# Mutations in a nanobody against an Anabaena ADP-ribosyltransferase

Target, NAD(+)--protein-arginine ADP-ribosyltransferase from Anabaena: MTPTETTYTKMLAQLEDLSGIQWRGDTLGEKAINYYAFFFGSINENLREGIANIHVGFVCDFIANLPNFEGITYRGIRVDDLSVIYARYKPGNIITEKAFTSSSELKAVGEKFAGLVPDLSTLHDKRASVMFKIHSKTGKAISNYSGGYGRQKEVLFKPNSSFLVLDLSEHDDHIEIELEQI

Starting nanobody (each chain numbered sequentially): QVQLVESGGGLVQPGGSLRLSCAASGFTVEYNHMGWFRQDPGKEREFVAALGGLGRSTAYADSVKGRFTISRDNAKNTLYLQMNNPKPEDTAVYYCARLLRFDRSSLYVEIDYWGQGTQVTVSS

A model of the two together, with the target as the first chain:
Amino acid sequence: MTPTETTYTKMLAQLEDLSGIQWRGDTLGEKAINYYAFFFGSINENLREGIANIHVGFVCDFIANLPNFEGITYRGIRVDDLSVIYARYKPGNIITEKAFTSSSELKAVGEKFAGLVPDLSTLHDKRASVMFKIHSKTGKAISNYSGGYGRQKEVLFKPNSSFLVLDLSEHDDHIEIELEQI
Amino acid sequence: QVQLVESGGGLVQPGGSLRLSCAASGFTVEYNHMGWFRQDPGKEREFVAALGGLGRSTAYADSVKGRFTISRDNAKNTLYLQMNNPKPEDTAVYYCARLLRFDRSSLYVEIDYWGQGTQVTVSS
């Protein structure tokens, strides 16, 4: 094991103790995916601010060796202000995301994250729902490595992935944005 | 074993302030996603606020944004909800929760453990 791998092994053990979560997997890369599945918010906040941590390196190195997922994936978000969405996602624009982009092979998972499925997590808010339909070329299917999150059929795009906006359409309860990975 | 104990509820006047506390044991608040929810009698629980583990990520229901603040004290292993300028419609039982999943961009949460609740009453 390299010094970086030794450091990460110790860090993951400490994080298990502090969080109460066991990072599943046989390799450090698999454990990093399992960690990402829980702490993706903090990892992605840091990436948007230009801060990459040790977890990012292990996730990126691991998924680089996975086969590409070619096909349609779905991502759901909620937004405070639709004007930001219309300004950013004009058809023909190219969007580069500093953070990882999480998506799912399953439309239902995207709909759940967009707040289009009634449950405790979605009924308390007036924010608008946005569904991304992404034509993946090099996204990486990570569901076999996500521990207890495998049912979400996650397809992960590495930081600084670029997307061409193909279309923006309005629906009764959400905005749909079609993206092509480039 | 996980335990969440809310305190600080009570009667408050409109325009006043109240701070709810959630003392946690069996885990470290800093390294977990945490949230506040509330429930009126006969209604479903509703999301109030969430704070992501290890991060700065917060989310608030539209009805409380700008008035309520979620925070934590890592030394005391305690989650807080600061309620400024409460309104009669904020009257509810408030629940602390540990979240199995929290995504600020989608406001998606999955609840792992619930506290037992503390009553907040805003006089009319």
């Amino acid at each position: 094991m390299t010094p970086t791998e030794t450091t990460y092994t110790k860090m993951l053990a400490q994080l298990e103790d502090l969080s109460g979560i066991q990072w599943r997997g046989d390799t450090l890369g698999e454990k990093a995916i399992n960690y990402y599945a829980f702490f993706f918010g903090s990892i992605n906040e840091n990436l948007r601010e230009g801060i990459a941590n040790i977890h990012v390196g292990f996730v990126c190195d691991f998924i680089a060796n996975l086969p590409n997922f070619e096909g349609i994936t779905y991502r759901g978000i909620r937004v405070d202000d639709l004007s930001v969405i219309y300004a950013r996602y004009k058809p023909g624009n190219i969007i580069t995301e500093k953070a990882f982009t999480s998506s799912s092979e399953l439309k239902a998972v995207g709909e759940k994250f967009a707040g289009l499925v009634p449950d405790l997590s979605t009924l308390h808010d007036k924010r608008a729902s946005v569904m991304f339909k992404i034509h993946s070329k090099t996204g990486k299917a990570i569901s076999n490595y996500s521990g207890g999150y495998g049912r979400q059929k996650e397809v992960l795009f590495k930081p600084n992935s670029s997307f061409l906006v193909l279309d923006l359409s309005e629906h009764d309860d959400h905005i749909e944005i079609e993206l092509e990975q480039i | 074993q996980v335990q969440l104990v809310e305190s600080g509820g009570g009667l408050v006047q409109p325009g006043g302030s109240l701070r709810l506390s959630c003392a946690a044991s069996g885990f470290t608040v800093e390294y977990n996603h945490m949230g506040w929810f509330r429930q009126d009698p006969g209604k479903e629980r509703e999301f109030v606020a969430a704070l992501g583990g290890l991060g700065r990520s917060t989310a608030y229901a539209d009805s409380v944004k700008g008035r309520f603040t979620i925070s934590r004290d890592n030394a005391k292993n305690t989650l807080y909800l600061q309620m400024n300028n409460p309104k009669p419609e904020d009257t509810a039982v408030y629940y602390c929760a540990r979240l199995l999943r929290f995504d600020r961009s989608s406001l998606y949460v999955e609840i792992d453990y619930w506290g037992q609740g503390t009553q907040v009453t805003v006089s009319s």

All structures and binding outcomes here were computed, not measured experimentally.

## D103W

The CDR3 mutation D103W had a strongly negative predicted effect relative to the starting design, which remained the current lead. Binder Asp103 had rested against target Phe40, whereas the mutant could not be placed reliably on the target. The site may depend on aspartate's compact shape or charge.

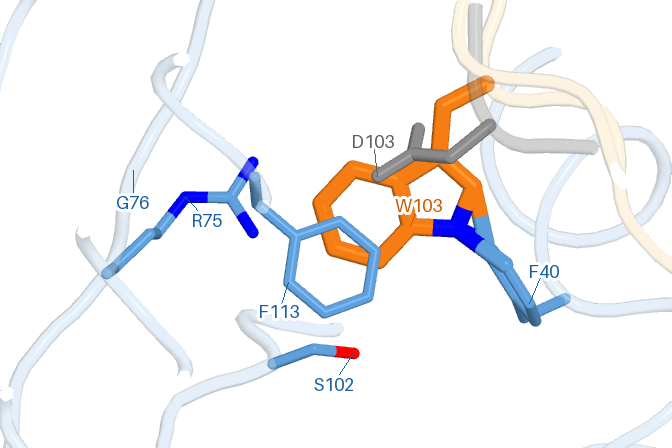
D103W near target Phe40 and Phe113, with the old side chain gray, the new one orange and target residues blue. Each close-up shows one of several predicted models, with close polar atoms joined by dashes; some don't hold up in repeat predictions, and the text doesn't count them.

## L99M and L107G

Together, L99M and L107G in CDR3 had a positive predicted effect and entered the current lead. Binder Leu99 had grazed target Phe38, while Met99 made no consistent contact. Binder Leu107 had lain against the target's charged Arg78, Asp125 and Arg127; Gly107 instead formed a backbone hydrogen bond with target Leu123. Glycine may let the loop settle closer, although neither mutation was tested alone.

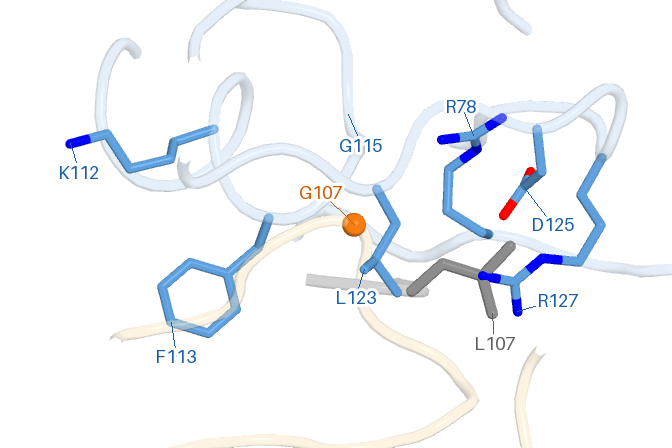
L107G with target Arg78, Leu123, Asp125 and Arg127.

## Y31I

For Y31I in CDR1, the predicted effect was neutral, so the current lead was unchanged. Binder Tyr31 contacted Leu15 and Leu18 in a target helix, and Ile31 shifted to Leu18 and Ser19. Either side chain apparently covered this nonpolar patch adequately.

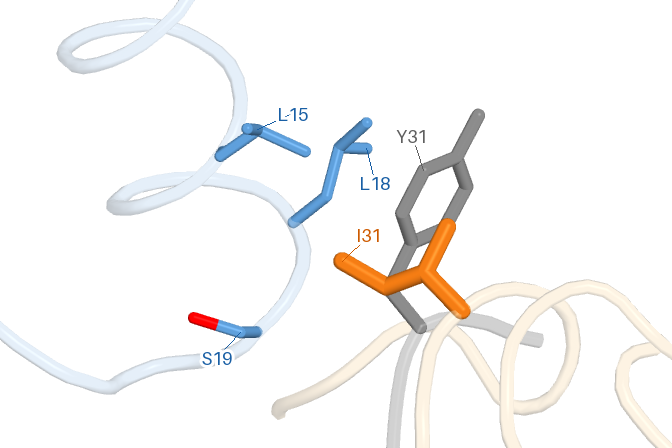
Y31I with target Leu15, Leu18 and Ser19.

## G52L

G52L in CDR2 was carried forward, its predicted effect being positive. Neither glycine nor leucine touched the target consistently, so direct contacts did not explain the gain. Framework Asp62 lost its contacts with target Asp125 and Lys126, possibly easing repulsion between the aspartates.

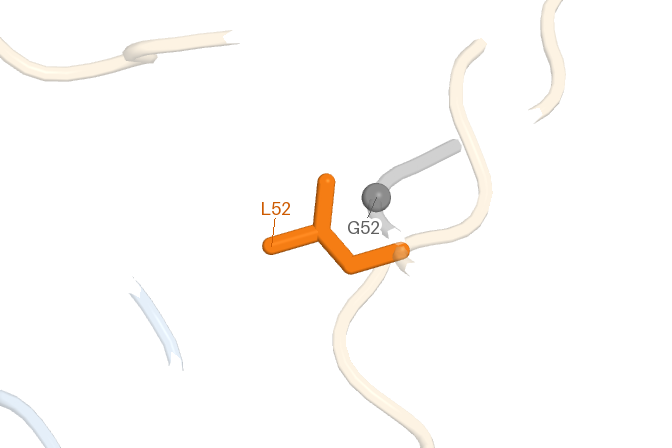
G52L, with no target residue close enough to be drawn.

## D103S and G107E

Combining D103S and G107E in CDR3 had a large negative predicted effect, and the pair was discarded. The current lead's Asp103 met target Phe40 and its Gly107 bonded to the backbone of target Leu123, but the mutant had no dependable binding orientation. Either substitution could have disturbed the loop.

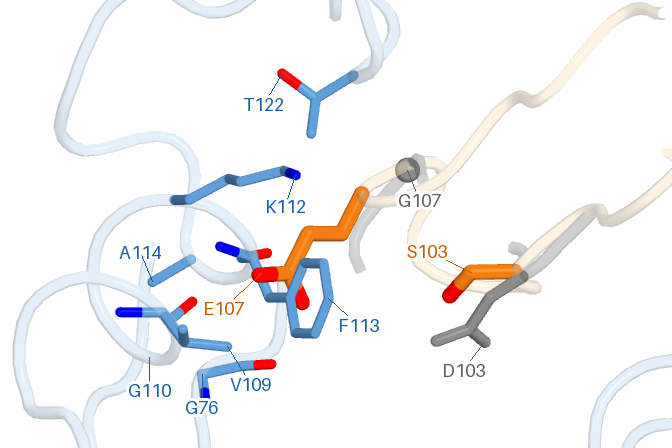
G107E and D103S laid onto the earlier design's pose, near target Lys112, Phe113 and Thr122.

## Y31E and L100Q

The predicted effect of Y31E in CDR1 with L100Q in CDR3 was sharply negative, and neither was retained. Binder Tyr31 had covered target Leu15 and Leu18, and binder Leu100 had covered Ile21 and Phe38. No convincing complex emerged for the mutant. Both polar replacements probably suited these hydrophobic surfaces poorly, but their contributions could not be separated.

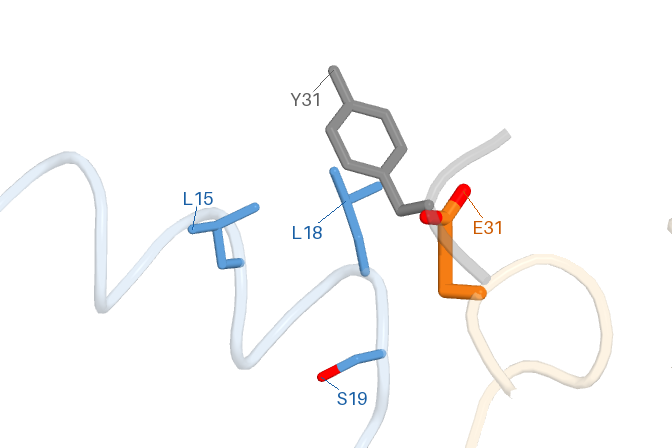
Y31E with target Leu15, Leu18 and Ser19.

## G53D

G53D in CDR2 had a negligible predicted effect and was not adopted. Binder Gly53 had only brushed target Phe39, whereas Asp53 contacted Gly41 and Ser42 and hydrogen-bonded to the Ser42 backbone. Binder Arg56 gained polar interactions with target Asn46 and Glu49, while binder Ser57 lost a hydrogen bond to Glu45. These changes may have offset one another.

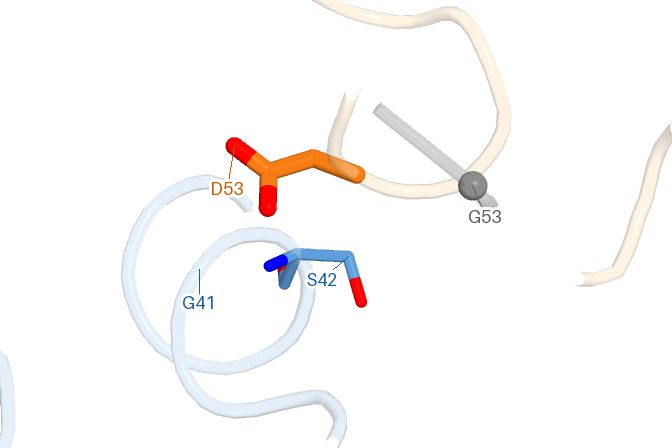
G53D with target Gly41 and Ser42, the old binder laid onto the new pose.

## H33F

With H33F in CDR1, the predicted effect was strongly negative, and histidine was kept. Binder His33 lay against target Phe39 and hydrogen-bonded to the Phe38 backbone; the mutant's placement was uncertain. Phenylalanine preserves an aromatic ring but lacks histidine's nitrogens, suggesting that the hydrogen bond mattered.

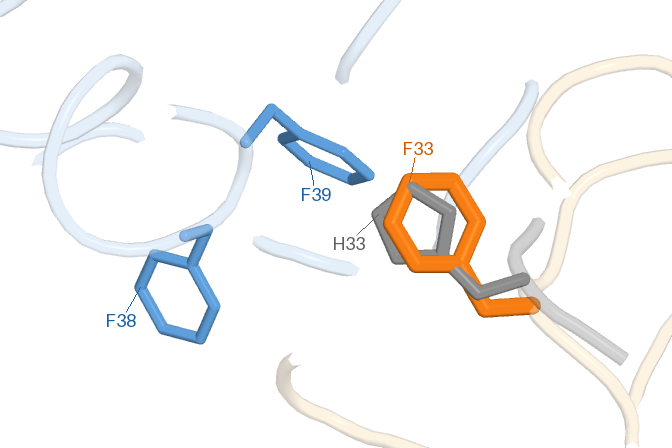
H33F with target Phe38 and Phe39.

## R104E and Y108N

The CDR3 pair R104E and Y108N had a large negative predicted effect and was dropped. Binder Glu104 preserved the backbone hydrogen bond that Arg104 had made to target Arg127. Binder Tyr108 had spanned target Lys112, Phe113 and Ser121, but Asn108 reached only Phe113. Loss of the broad ring was a plausible cause, though the charge reversal may also have contributed.

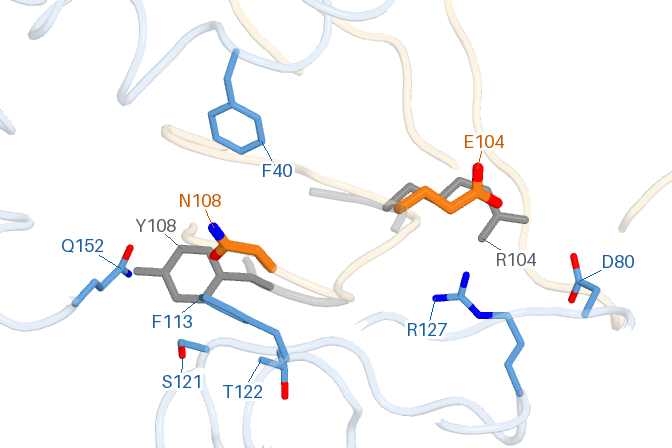
Y108N and R104E with target Phe113, Ser121 and Arg127.

## R101I

R101I in CDR3 had a negative predicted effect, leaving the current lead in place. Binder Arg101 hydrogen-bonded to the backbone of target Ala37 and lay along Phe38 and Tyr149. Ile101 contacted Phe40 and Tyr149 without that bond, and binder Tyr108 lost contact with target Lys112. The site appeared to prefer a long side chain with a polar tip.

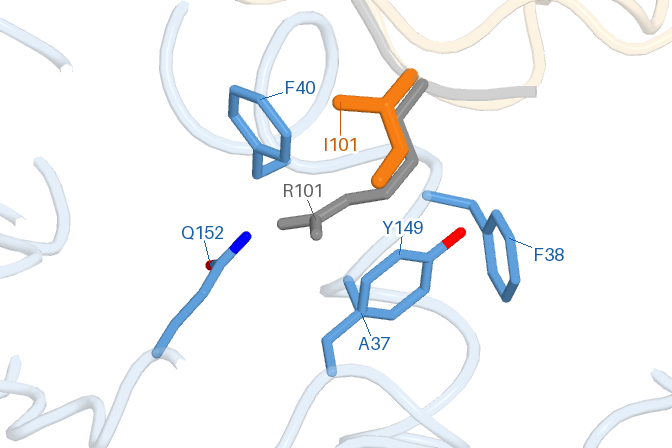
R101I with target Ala37, Phe38, Phe40 and Tyr149.

## R101T and Y108R

When R101T was paired with Y108R in CDR3, the predicted effect was strongly negative, and both were set aside. Binder Thr101 kept target Phe38 but lost Ala37 and Tyr149, again suggesting that reach mattered. Binder Arg108 left target Lys112 and Ser121, contacted Phe40, Phe113 and Tyr149, and hydrogen-bonded to Gln152. These new interactions evidently did not compensate, although neither mutation was isolated.

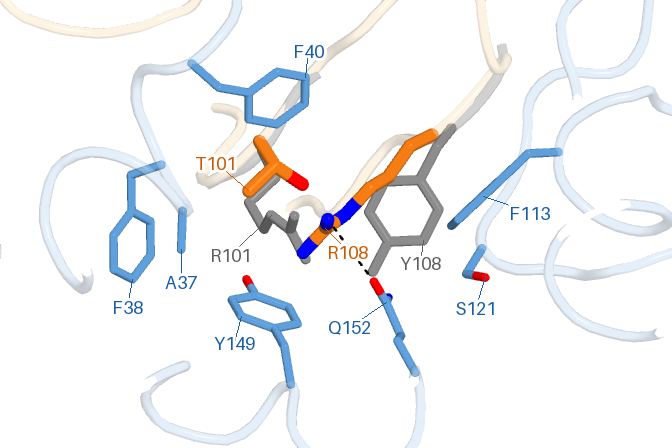
Y108R and R101T with target Ala37, Phe38, Phe113, Tyr149 and Gln152.

## R98Y and V109A

A large negative predicted effect followed R98Y and V109A in CDR3, so the current lead stood. Binder Arg98 had lightly touched target Ser19, and Tyr98 skimmed Ser19 and Ile21. Like valine, binder Ala109 bonded to the target Ser121 backbone and contacted Leu123. Binder Asn32 lost its hydrogen bond to Ser19, and binder Leu54 its contact with Phe39, but these modest changes did not readily explain the size of the decline.

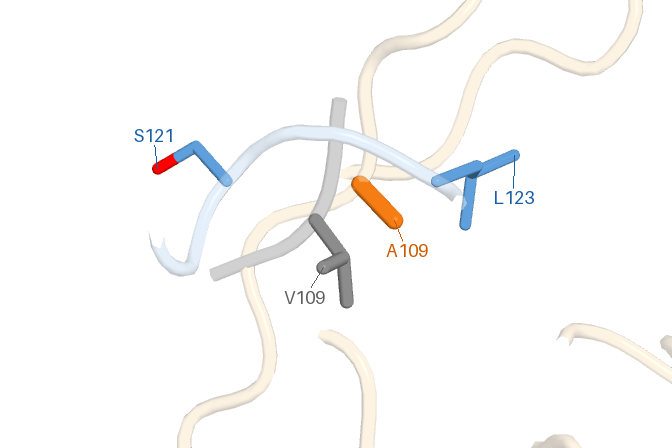
V109A with target Ser121 and Leu123.

## N32S

The predicted effect of N32S in CDR1 was positive, and this mutant became the current lead. Binder Asn32 had hydrogen-bonded to the backbone of target Ser19, a residue that Ser32 scarcely reached. In CDR2, however, Leu52 gained contacts with target Gly41 and Ser42, and the Arg56 backbone bonded to target Glu45. The smaller side chain may have let the neighboring loop seat better.

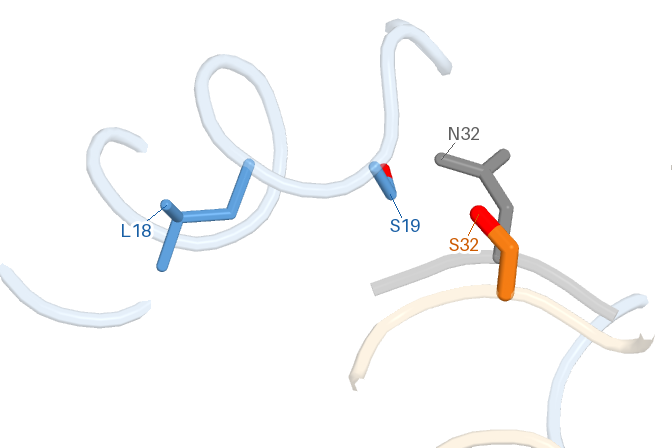
N32S with target Leu18 and Ser19.

## F27L and T28F

F27L and T28F in CDR1 jointly had a positive predicted effect and joined the current lead. Binder Phe27 had grazed target Leu18 and Ser19, while Leu27 made no lasting contact. Binder Phe28 kept threonine's contact with Leu18 but not its backbone hydrogen bond, and binder Leu52 lost contact with target Ser42. An aromatic ring may cover Leu18 better, though the gain could not be assigned to either mutation.

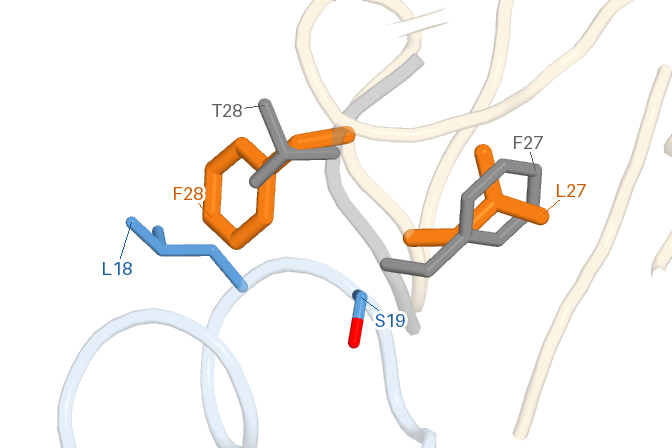
T28F and F27L with target Leu18 and Ser19.

## G55F

For G55F in CDR2, the predicted effect was negative, and glycine was retained. Binder Gly55 had lain just within reach of target Ser42 and Glu45, whereas Phe55 pressed against Ser42 and Asn46. Binder Arg56 lost its salt bridge to Glu45, and binder Leu52 its contact with Gly41. The bulky ring probably displaced the loop from this polar helix.

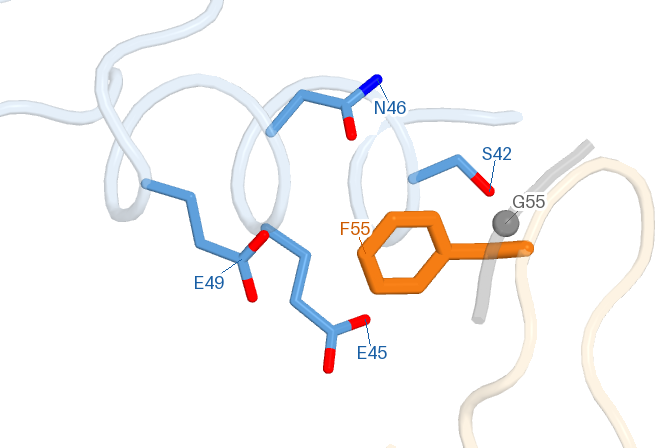
G55F with target Ser42, Glu45, Asn46 and Glu49.

## D103S

On its own, D103S in CDR3 had a strongly negative predicted effect and was rejected. Binder Asp103 had contacted target Phe40, but the mutant yielded no reliable complex. Because both larger and smaller neutral replacements fared badly, the carboxylate may help organize CDR3, a role that the Phe40 contact alone would not explain.

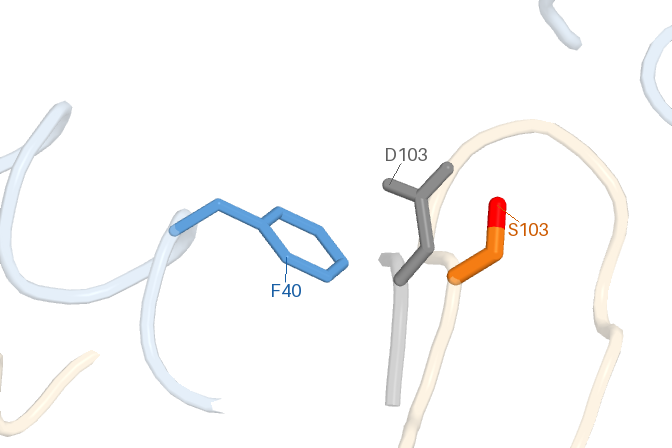
D103S laid onto the earlier design's pose, beside target Phe40.

## Final design and target preferences

The best design carried F27L, T28F, N32S, G52L, L99M and L107G. Its interface was modelled with confidence, and its predicted binding was far better than that of the starting nanobody.

Final sequence: QVQLVESGGGLVQPGGSLRLSCAASGLFVEYSHMGWFRQDPGKEREFVAALLGLGRSTAYADSVKGRFTISRDNAKNTLYLQMNNPKPEDTAVYYCARMLRFDRSSGYVEIDYWGQGTQVTVSS

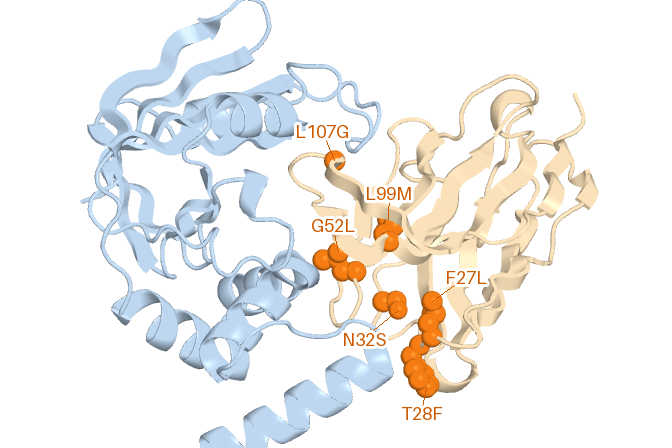
The final complex, with the target pale blue, the binder pale orange and side chains differing from the start as orange spheres.

The predictions favored a binder that met the target's Ala37–Phe40 stretch with His33, Arg101 and Asp103, each sensitive to single substitution. Histidine and arginine supplied hydrogen bonds to the target backbone. Hydrophobic cover came from binder Phe28 and Tyr31 (or Ile31) at target Leu18, Leu100 at Ile21 and Phe38, and Tyr108 at Phe113.

The favored CDR3 also bonded to the target's Ser121–Leu123 loop through the backbones of Gly107 and Val109. Elsewhere, the models preferred a small serine at binder position 32, leucine at 52, and Gly55 beside Arg56, which paired with target Glu45 and Glu49.

The predictions argued against replacing binder Asp103, removing the hydrogen-bonding groups at 33 or 101, and adding bulk at 55. Polar replacements at 31, 100 and 108 were also disfavored, although that evidence came only from paired mutations.